Scientist: The starting design is a nanobody against uracil phosphoribosyltransferase from Bacillota. How does it sit?

Target: MNYKHPNLFVMIPYEERNRVSGYFDLSVVGEEYAKLLGDLTDELSTYAVSKNDVGENAVIIPILRAGMSMSNRLTKRLPKADVARISMRRNLHTLKPFVAWDEFEQIKEPESKRVFITDPALATAGSILKTLEHMKKYGFKDENVVIMAMFGCQSGIERIFKEHPEVKLFLVHMADGIREDGYLLPYNGDTGDRLYGVRENEYVI

Nanobody: QVQLQESGGGLVQPGGSLRLSCAASGTTVSSNAMGWYRQAPGKERELVASIFRTGLKDYAESVEGRFTISRDNVKNTLYLQMNSLKPEDTAMYYCRDLTSESWGQGTQVTVSS

The two are predicted to dock like this:
């Protein structure tokens, strides 16, 4: 993978992908998977914080539910940060995502806040793009936004930078591509299912 | 309690080389993210090199290709090899454990023009 962008930071390049082989081992579930994600997230958080001025009152925006696995680790590093969650749901008939609710109204002076968005899988980037669009309505500035993901593909990354060239993106690793159903390649399962064993999309809103 | 002790600073001519060392205790350099910062008089402290548990090495553009960060797990020591030194590299250099956010005391590097 030779894709480069000045605002893209990849912790483990393709040539070293064996260092994340446990992430692709679908037999790793539950507590063992949670430890794997936690360790990688801690390292990614250190990398992201080392490259960005955080100030005293950063905002962490986990895209629910999977983003909480990352934000829980990041809050330990940024204990004074506000957490402002956003819930994305999918209409079971149209399959279109929408913002069900968010916690952005409580954030004071959003235009000056350093923001960390957490979402483990950056495939089509639809949830991240919807989140960024929604954040602008509250006054958040792209130049202050750092997106943290475990795994992302070039096409999703290019979509983000096309619409939001000032955001920064920190990844553990680049994916080979994306399946027609939106999962990353090589297939690494569903983060929520591997952590909790429950498919969140089965509930009707 | 994390303790970091830098050494290897000094006076060097432009184009010369120095190797900085950071002896660590209370932490394991191979298990943590570690970095070198520098601060010139009247300037903010800047990160110049970092090395992560995963083996990732990251450098500031101003030192890319000239500086090399490394570590010795047996000696529990972080290194910064500085080649092709320039007068603008003159600064106090600090070792930092990026995971615990602990700082060393610093070692002075002076590149005389």
């Amino acid at each position: 993978m030779n894709y480069k962008h000045p605002n893209l930071f990849v912790m483990i390049p393709y040539e070293e992908r064996n260092r994340v082989s446990g992430y692709f081992d679908l037999s790793v579930v539950g507590e063992e998977y949670a430890k794997l994600l936690g360790d990688l997230t801690d390292e990614l958080s250190t990398y992201a914080v080392s490259k960005n001025d955080v100030g005293e009152n950063a905002v962490i925006i986990p895209i629910l539910r999977a983003g909480m696995s990352m934000s829980n680790r990041l809050t330990k590093r940024l204990p004074k940060a506000d957490v402002a969650r956003i819930s994305m749901r999918r209409n079971l008939h149209t399959l279109k995502p929408f913002v069900a609710w968010d916690e952005f109204e409580q954030i004071k002076e959003p235009e000056s806040k350093r923001v960390f968005i957490t979402d483990p899988a950056l495939a089509t980037a639809g949830s991240i793009l919807k989140t960024l669009e929604h954040m602008k309505k509250y006054g958040f500035k792209d130049e202050n936004v750092v997106i943290m993901a475990m795994f992302g593909c070039q096409s999703g990354i290019e979509r983000i930078f096309k619409e939001h060239p000032e955001v920064k993106l920190f990844l553990v690793h680049m994916a080979d591509g994306i399946r027609e159903d939106g999962y990353l390649l090589p297939y690494n399962g569903d983060t929520g299912d591997r952590l909790y064993g429950v498919r969140e999309n089965e509930y009707v809103i | 309690q994390v303790q970091l002790q830098e050494s290897g600073g000094g006076l060097v001519q432009p184009g010369g080389s120095l190797r900085l060392s950071c002896a660590a205790s209370g932490t394991t350099v191979s298990s943590n993210a570690m970095g070198w910062y520098r601060q010139a008089p009247g300037k903010e402290r800047e990160l110049v090199a970092s090395i992560f548990r995963t083996g990732l090495k990251d450098y500031a553009e101003s030192v890319e290709g000239r500086f090399t960060i490394s570590r010795d797990n047996v000696k529990n020591t972080l290194y910064l090899q500085m080649n092709s030194l320039k007068p603008e590299d003159t600064a106090m250099y600090y070792c930092r454990d990026l995971t615990s956010e602990s700082w060393g005391q610093g070692t002075q590097v002076t590149v005389s023009s």

Colleague: It has no reliably predicted position on the target. All structures and binding outcomes here are computed, not measured. Numbering runs sequentially along each chain, not by an antibody scheme.

Scientist: The first round is A33G in the nanobody's CDR1, where alanine has no dependable contacts. True or false: it binds less tightly.

Colleague: True, in the prediction. There is still no settled pose, so contacts cannot explain it.

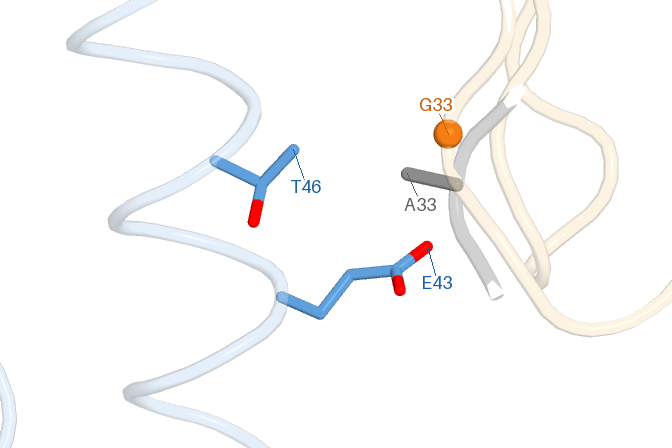
A33G near target E43 and T46, with the old side chain gray, the new one orange and target residues blue. Throughout, dashed lines are the polar contacts of just the one model drawn; the text counts only contacts that most of the models share.

Scientist: F52D and T54F change CDR2, neither residue having a known partner. Does binding improve on the start?

Colleague: No, predicted binding declines. Placement stays uncertain, and the replacements cannot be judged separately.

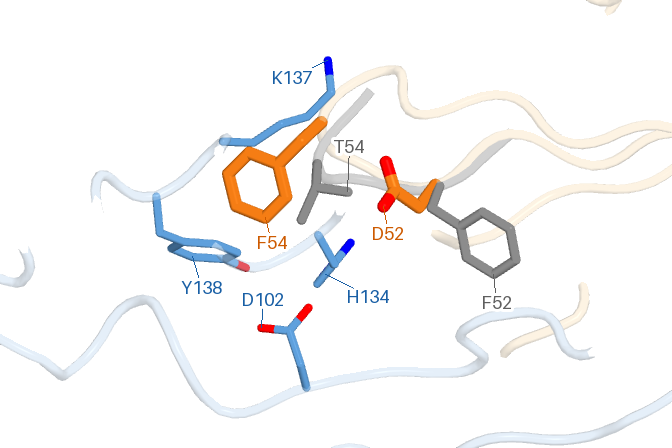
F52D and T54F, with the old binder laid onto the new pose near target D102, H134, K137 and Y138.

Scientist: L98R puts a charge in CDR3, where leucine has no established contact. Gain or loss?

Colleague: A predicted loss, with no trustworthy pose to say why. We keep the start.

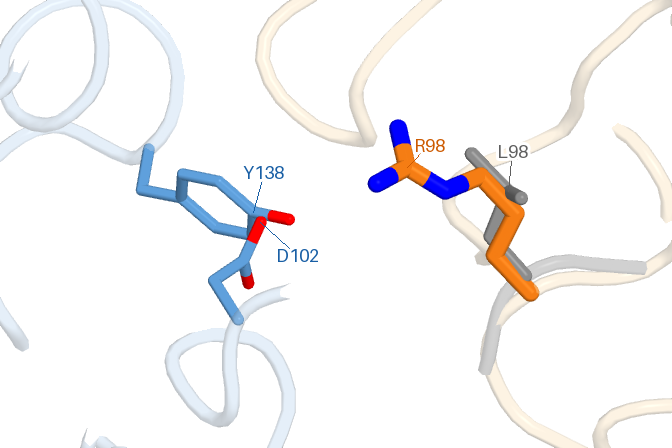
L98R, with the old binder laid onto the new pose near target D102 and Y138.

Scientist: What is your verdict on L56F, at another CDR2 leucine without a defined partner?

Colleague: A large help, as modelled, making this the best design so far. The nanobody now has a confident placement, with F56 against the target's loop residue M11 and helix residue Y47. A broad aromatic ring probably covers that hydrophobic surface better than leucine.

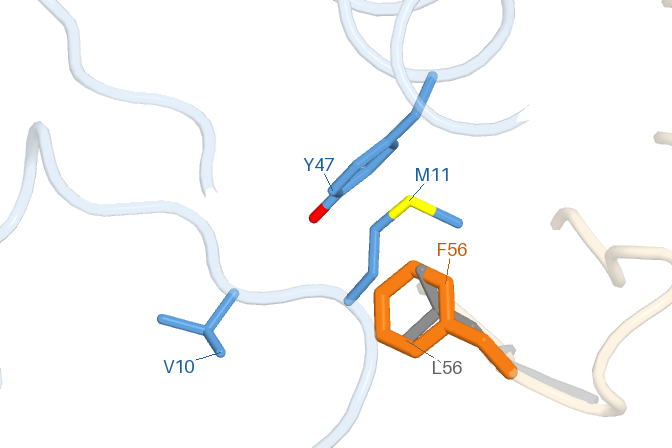
L56F with target V10, M11 and Y47.

Scientist: Building on that, take F52L with T99V. F52 lies against target M11, E43, T46 and Y47, while T99 in CDR3 grazes target R77. True or false: binding weakens.

Colleague: True, it is predicted to be far weaker, and the pose becomes unreliable. Losing such a central ring is a plausible cause, but T99V may contribute.

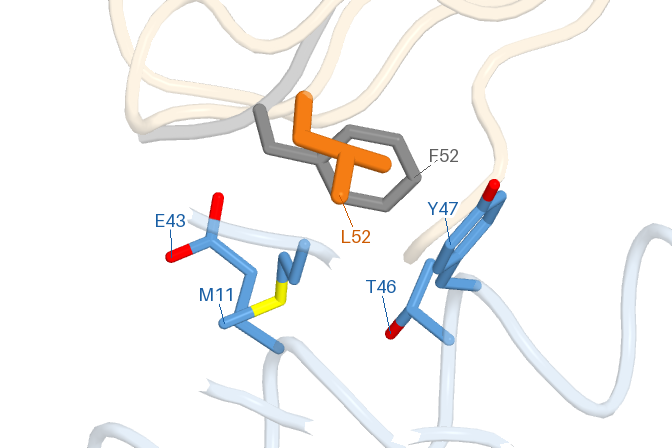
F52L with target M11, E43, T46 and Y47.

Scientist: Next come R53N and G55E in CDR2. R53's backbone hydrogen-bonds to target E43, and G55 brushes target R19. Any improvement on the best design so far?

Colleague: No, computed binding is on a par, so neither is kept. N53 retains the backbone bond and rests against E43, and the nanobody's L98 gains contact with target S50. E55 only skims R19, forming no salt bridge despite their opposite charges.

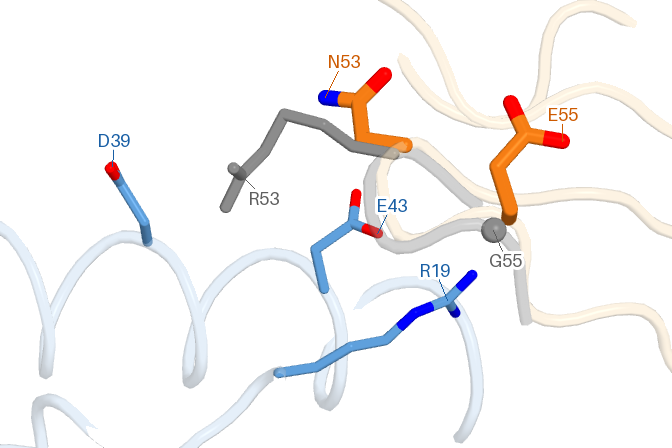
R53N and G55E with target R19, D39 and E43.

Scientist: A33L enlarges an alanine that now lightly touches target E43 and T46. Gain or loss?

Colleague: A large predicted loss, with no dependable pose left. Leucine may be too bulky so near the helix, though glycine's earlier result suggests that smaller is not automatically better.

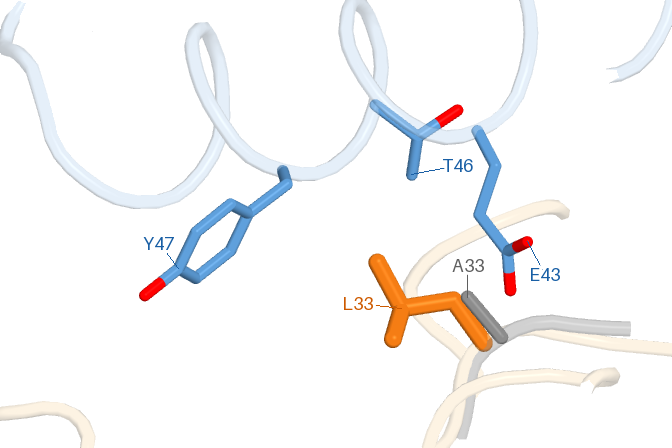
A33L with target E43, T46 and Y47.

Scientist: Your verdict on R53V with E101G? R53 has that backbone bond, and E101 in CDR3 forms a salt bridge with target R77.

Colleague: A help, by the prediction, and both go into the best design so far. V53 keeps the bond and nestles against E43, while G101 has no lasting contact. The salt bridge thus seems dispensable. Asparagine made similar contacts at 53 without a gain, so contacts don't settle which replacement deserves credit.

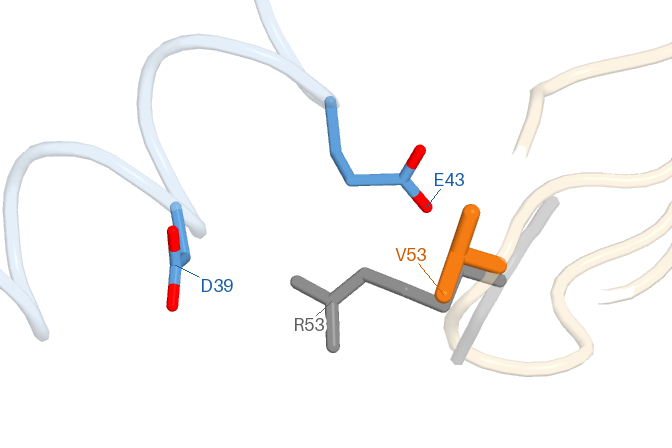
R53V with target D39 and E43.

Scientist: F56W enlarges the ring lying on target M11 and Y47. True or false: it binds less tightly.

Colleague: True, far less tightly in the model. W56 keeps both partners and hydrogen-bonds to M11's backbone, and the nanobody's L98 reaches target S50. But its F52 loses M11, and V53 no longer presses against E43. The bigger ring seems to displace its neighbours, costing more than the new bond returns.

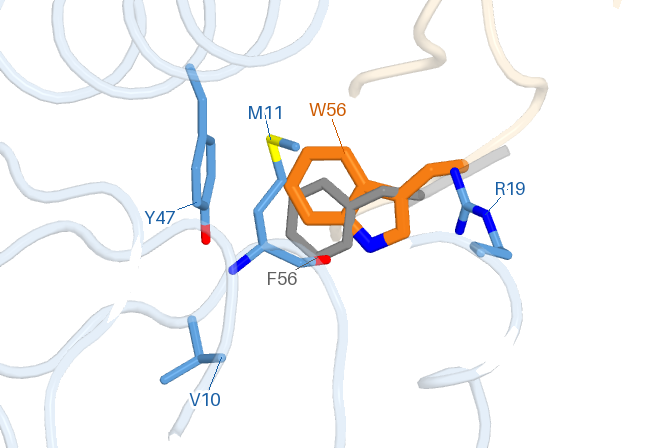
F56W with target V10, M11, R19 and Y47.

Scientist: Now D58T with L98Q. D58 in CDR2 rests on target Y47, hydrogen-bonds to it and forms a salt bridge with target K51. L98 contacts target T46, and its backbone bonds to R77. Does binding improve?

Colleague: No, predicted binding falls sharply and the placement becomes uncertain. Threonine lacks the charge to pair with K51, and glutamine makes a hydrophobic contact polar. Either could be responsible.

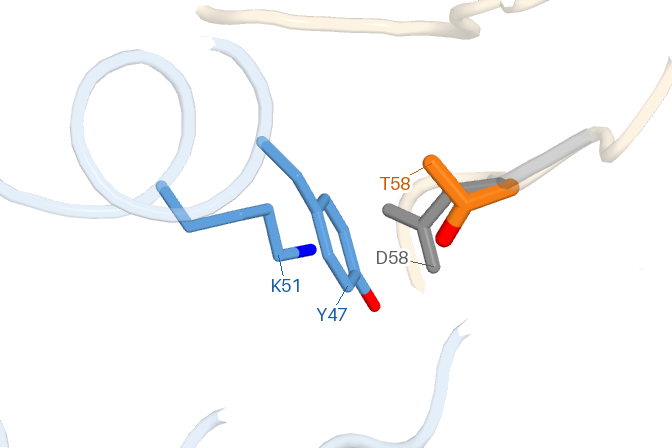
D58T with target Y47 and K51, the variant laid onto the earlier design's pose.

Scientist: F52K with D58E replaces the ring on target M11, E43, T46 and Y47, and lengthens the acid that meets Y47 and K51. Gain or loss?

Colleague: A heavy predicted loss, without a credible pose. Lysine probably substitutes poorly for a flat hydrophobic ring, and glutamate may overreach, but their effects are entangled.

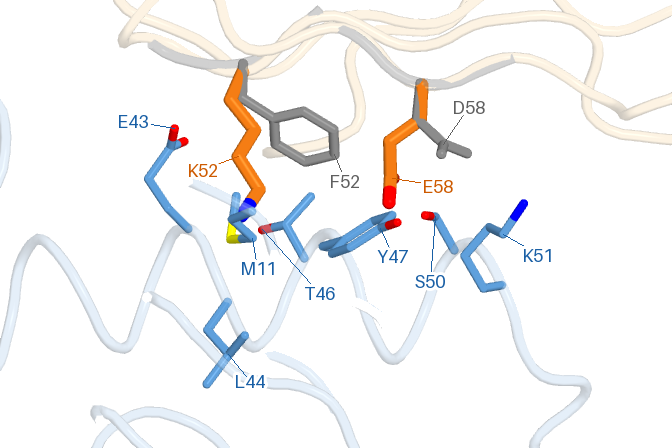
F52K and D58E with target M11, E43, L44, T46, Y47, S50 and K51, the variant laid onto the earlier design's pose.

Scientist: And your verdict on D58Y with L98Y? The old residues meet target Y47 and K51, and T46 and R77, respectively.

Colleague: A major hindrance, as computed, again leaving no settled pose. Tyrosine removes the charge at 58 and adds bulk at both positions. These losses suggest that aspartate matters, although it never changes alone.

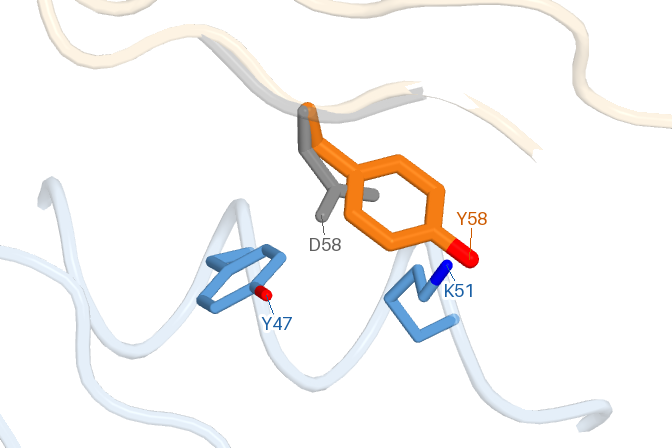
D58Y with target Y47 and K51, the variant laid onto the earlier design's pose.

Scientist: Consider T54I. T54's backbone bonds to target R19 and E43, while its side chain touches and hydrogen-bonds to E43. True or false: binding weakens.

Colleague: False, it is predicted to bind more tightly and becomes the best design so far. I54 gives up the hydroxyl's bond, keeps the backbone bonds and E43 contact, and reaches target M11 and I12. Covering those hydrophobic loop residues apparently outweighs the lost bond.

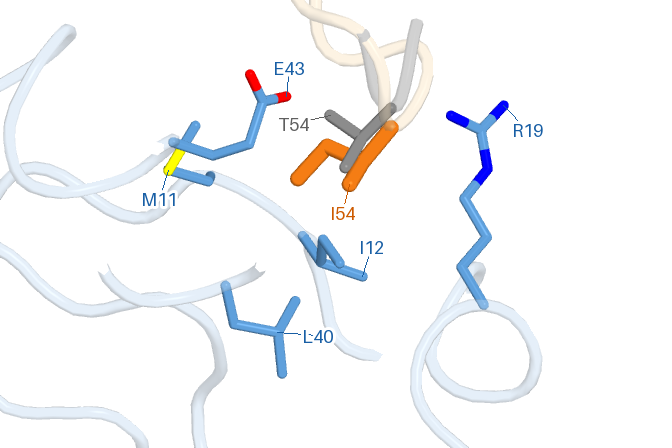
T54I with target M11, I12, R19, L40 and E43.

Scientist: L98F alters the leucine that meets target T46 and bonds through its backbone to R77. Is that an improvement?

Colleague: No, modelled binding is about level, so leucine stays. F98 spans target T46 and S50, but the nanobody's backbone bonds to R77 from 98 and 99 disappear. The changes may cancel.

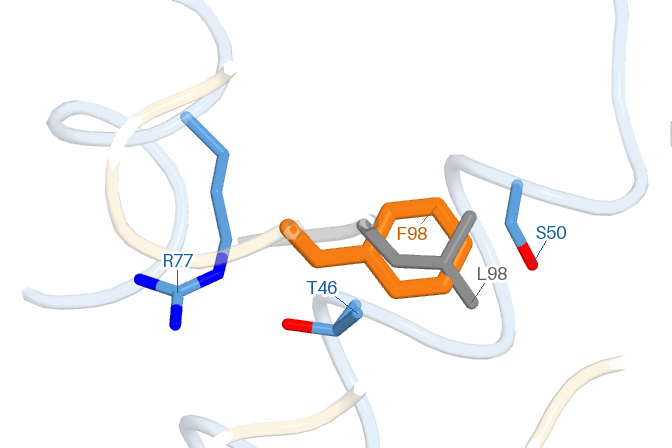
L98F with target T46, S50 and R77.

Scientist: K57L in CDR2 comes with G101Q. Neither old residue has a steady contact. Gain or loss?

Colleague: A wash, by the prediction, and neither is kept. L57 stays uninvolved and Q101 only grazes target R77, which probably explains the indifference.

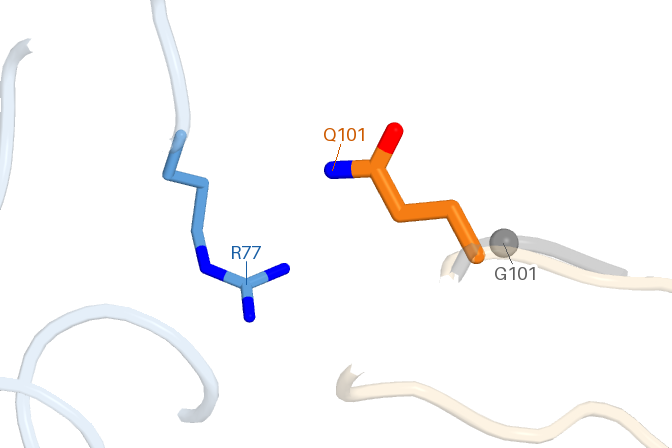
G101Q with target R77.

Scientist: Which design is best overall?

Colleague: The one carrying R53V, T54I, L56F and E101G. It has a confident modelled interface and is predicted to bind far better than the start.

Final design: QVQLQESGGGLVQPGGSLRLSCAASGTTVSSNAMGWYRQAPGKERELVASIFVIGFKDYAESVEGRFTISRDNVKNTLYLQMNSLKPEDTAMYYCRDLTSGSWGQGTQVTVSS

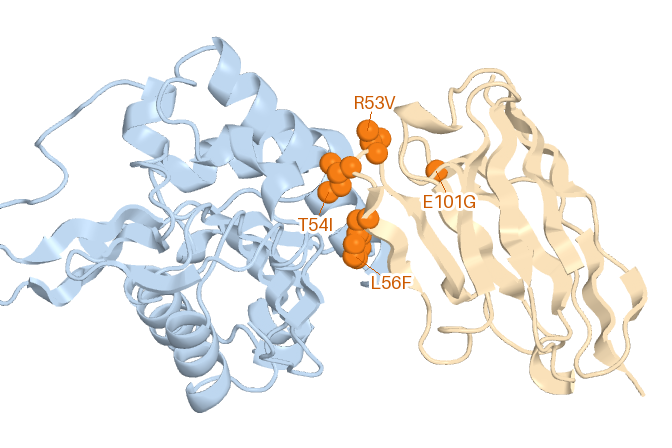
The final complex, with the target pale blue, the binder pale orange and side chains that differ from the start as orange spheres.

Scientist: So what does this target want from a binder?

Colleague: The predictions favor hydrophobic cover for its M11, I12 and Y47, mostly from CDR2. That means phenylalanine at binder positions 52 and 56 and isoleucine at 54, with valine suiting 53. Around them, backbone bonds from 53 and 54 hold target E43, with 54 also reaching R19, and aspartate at 58 meets target Y47 and K51. Binder L98 rests on target T46, the backbone at 98 and 99 bonds to R77, and framework L47 touches target S50. Binder positions 57 and 101 appear tolerant.

The predictions disfavor leucine or glycine at 33 and tryptophan at 56. They also argue against replacing F52 or D58, though only through paired replacements. An extra hydrogen bond or salt bridge appears to matter less here than a close fit that leaves neighbouring contacts intact.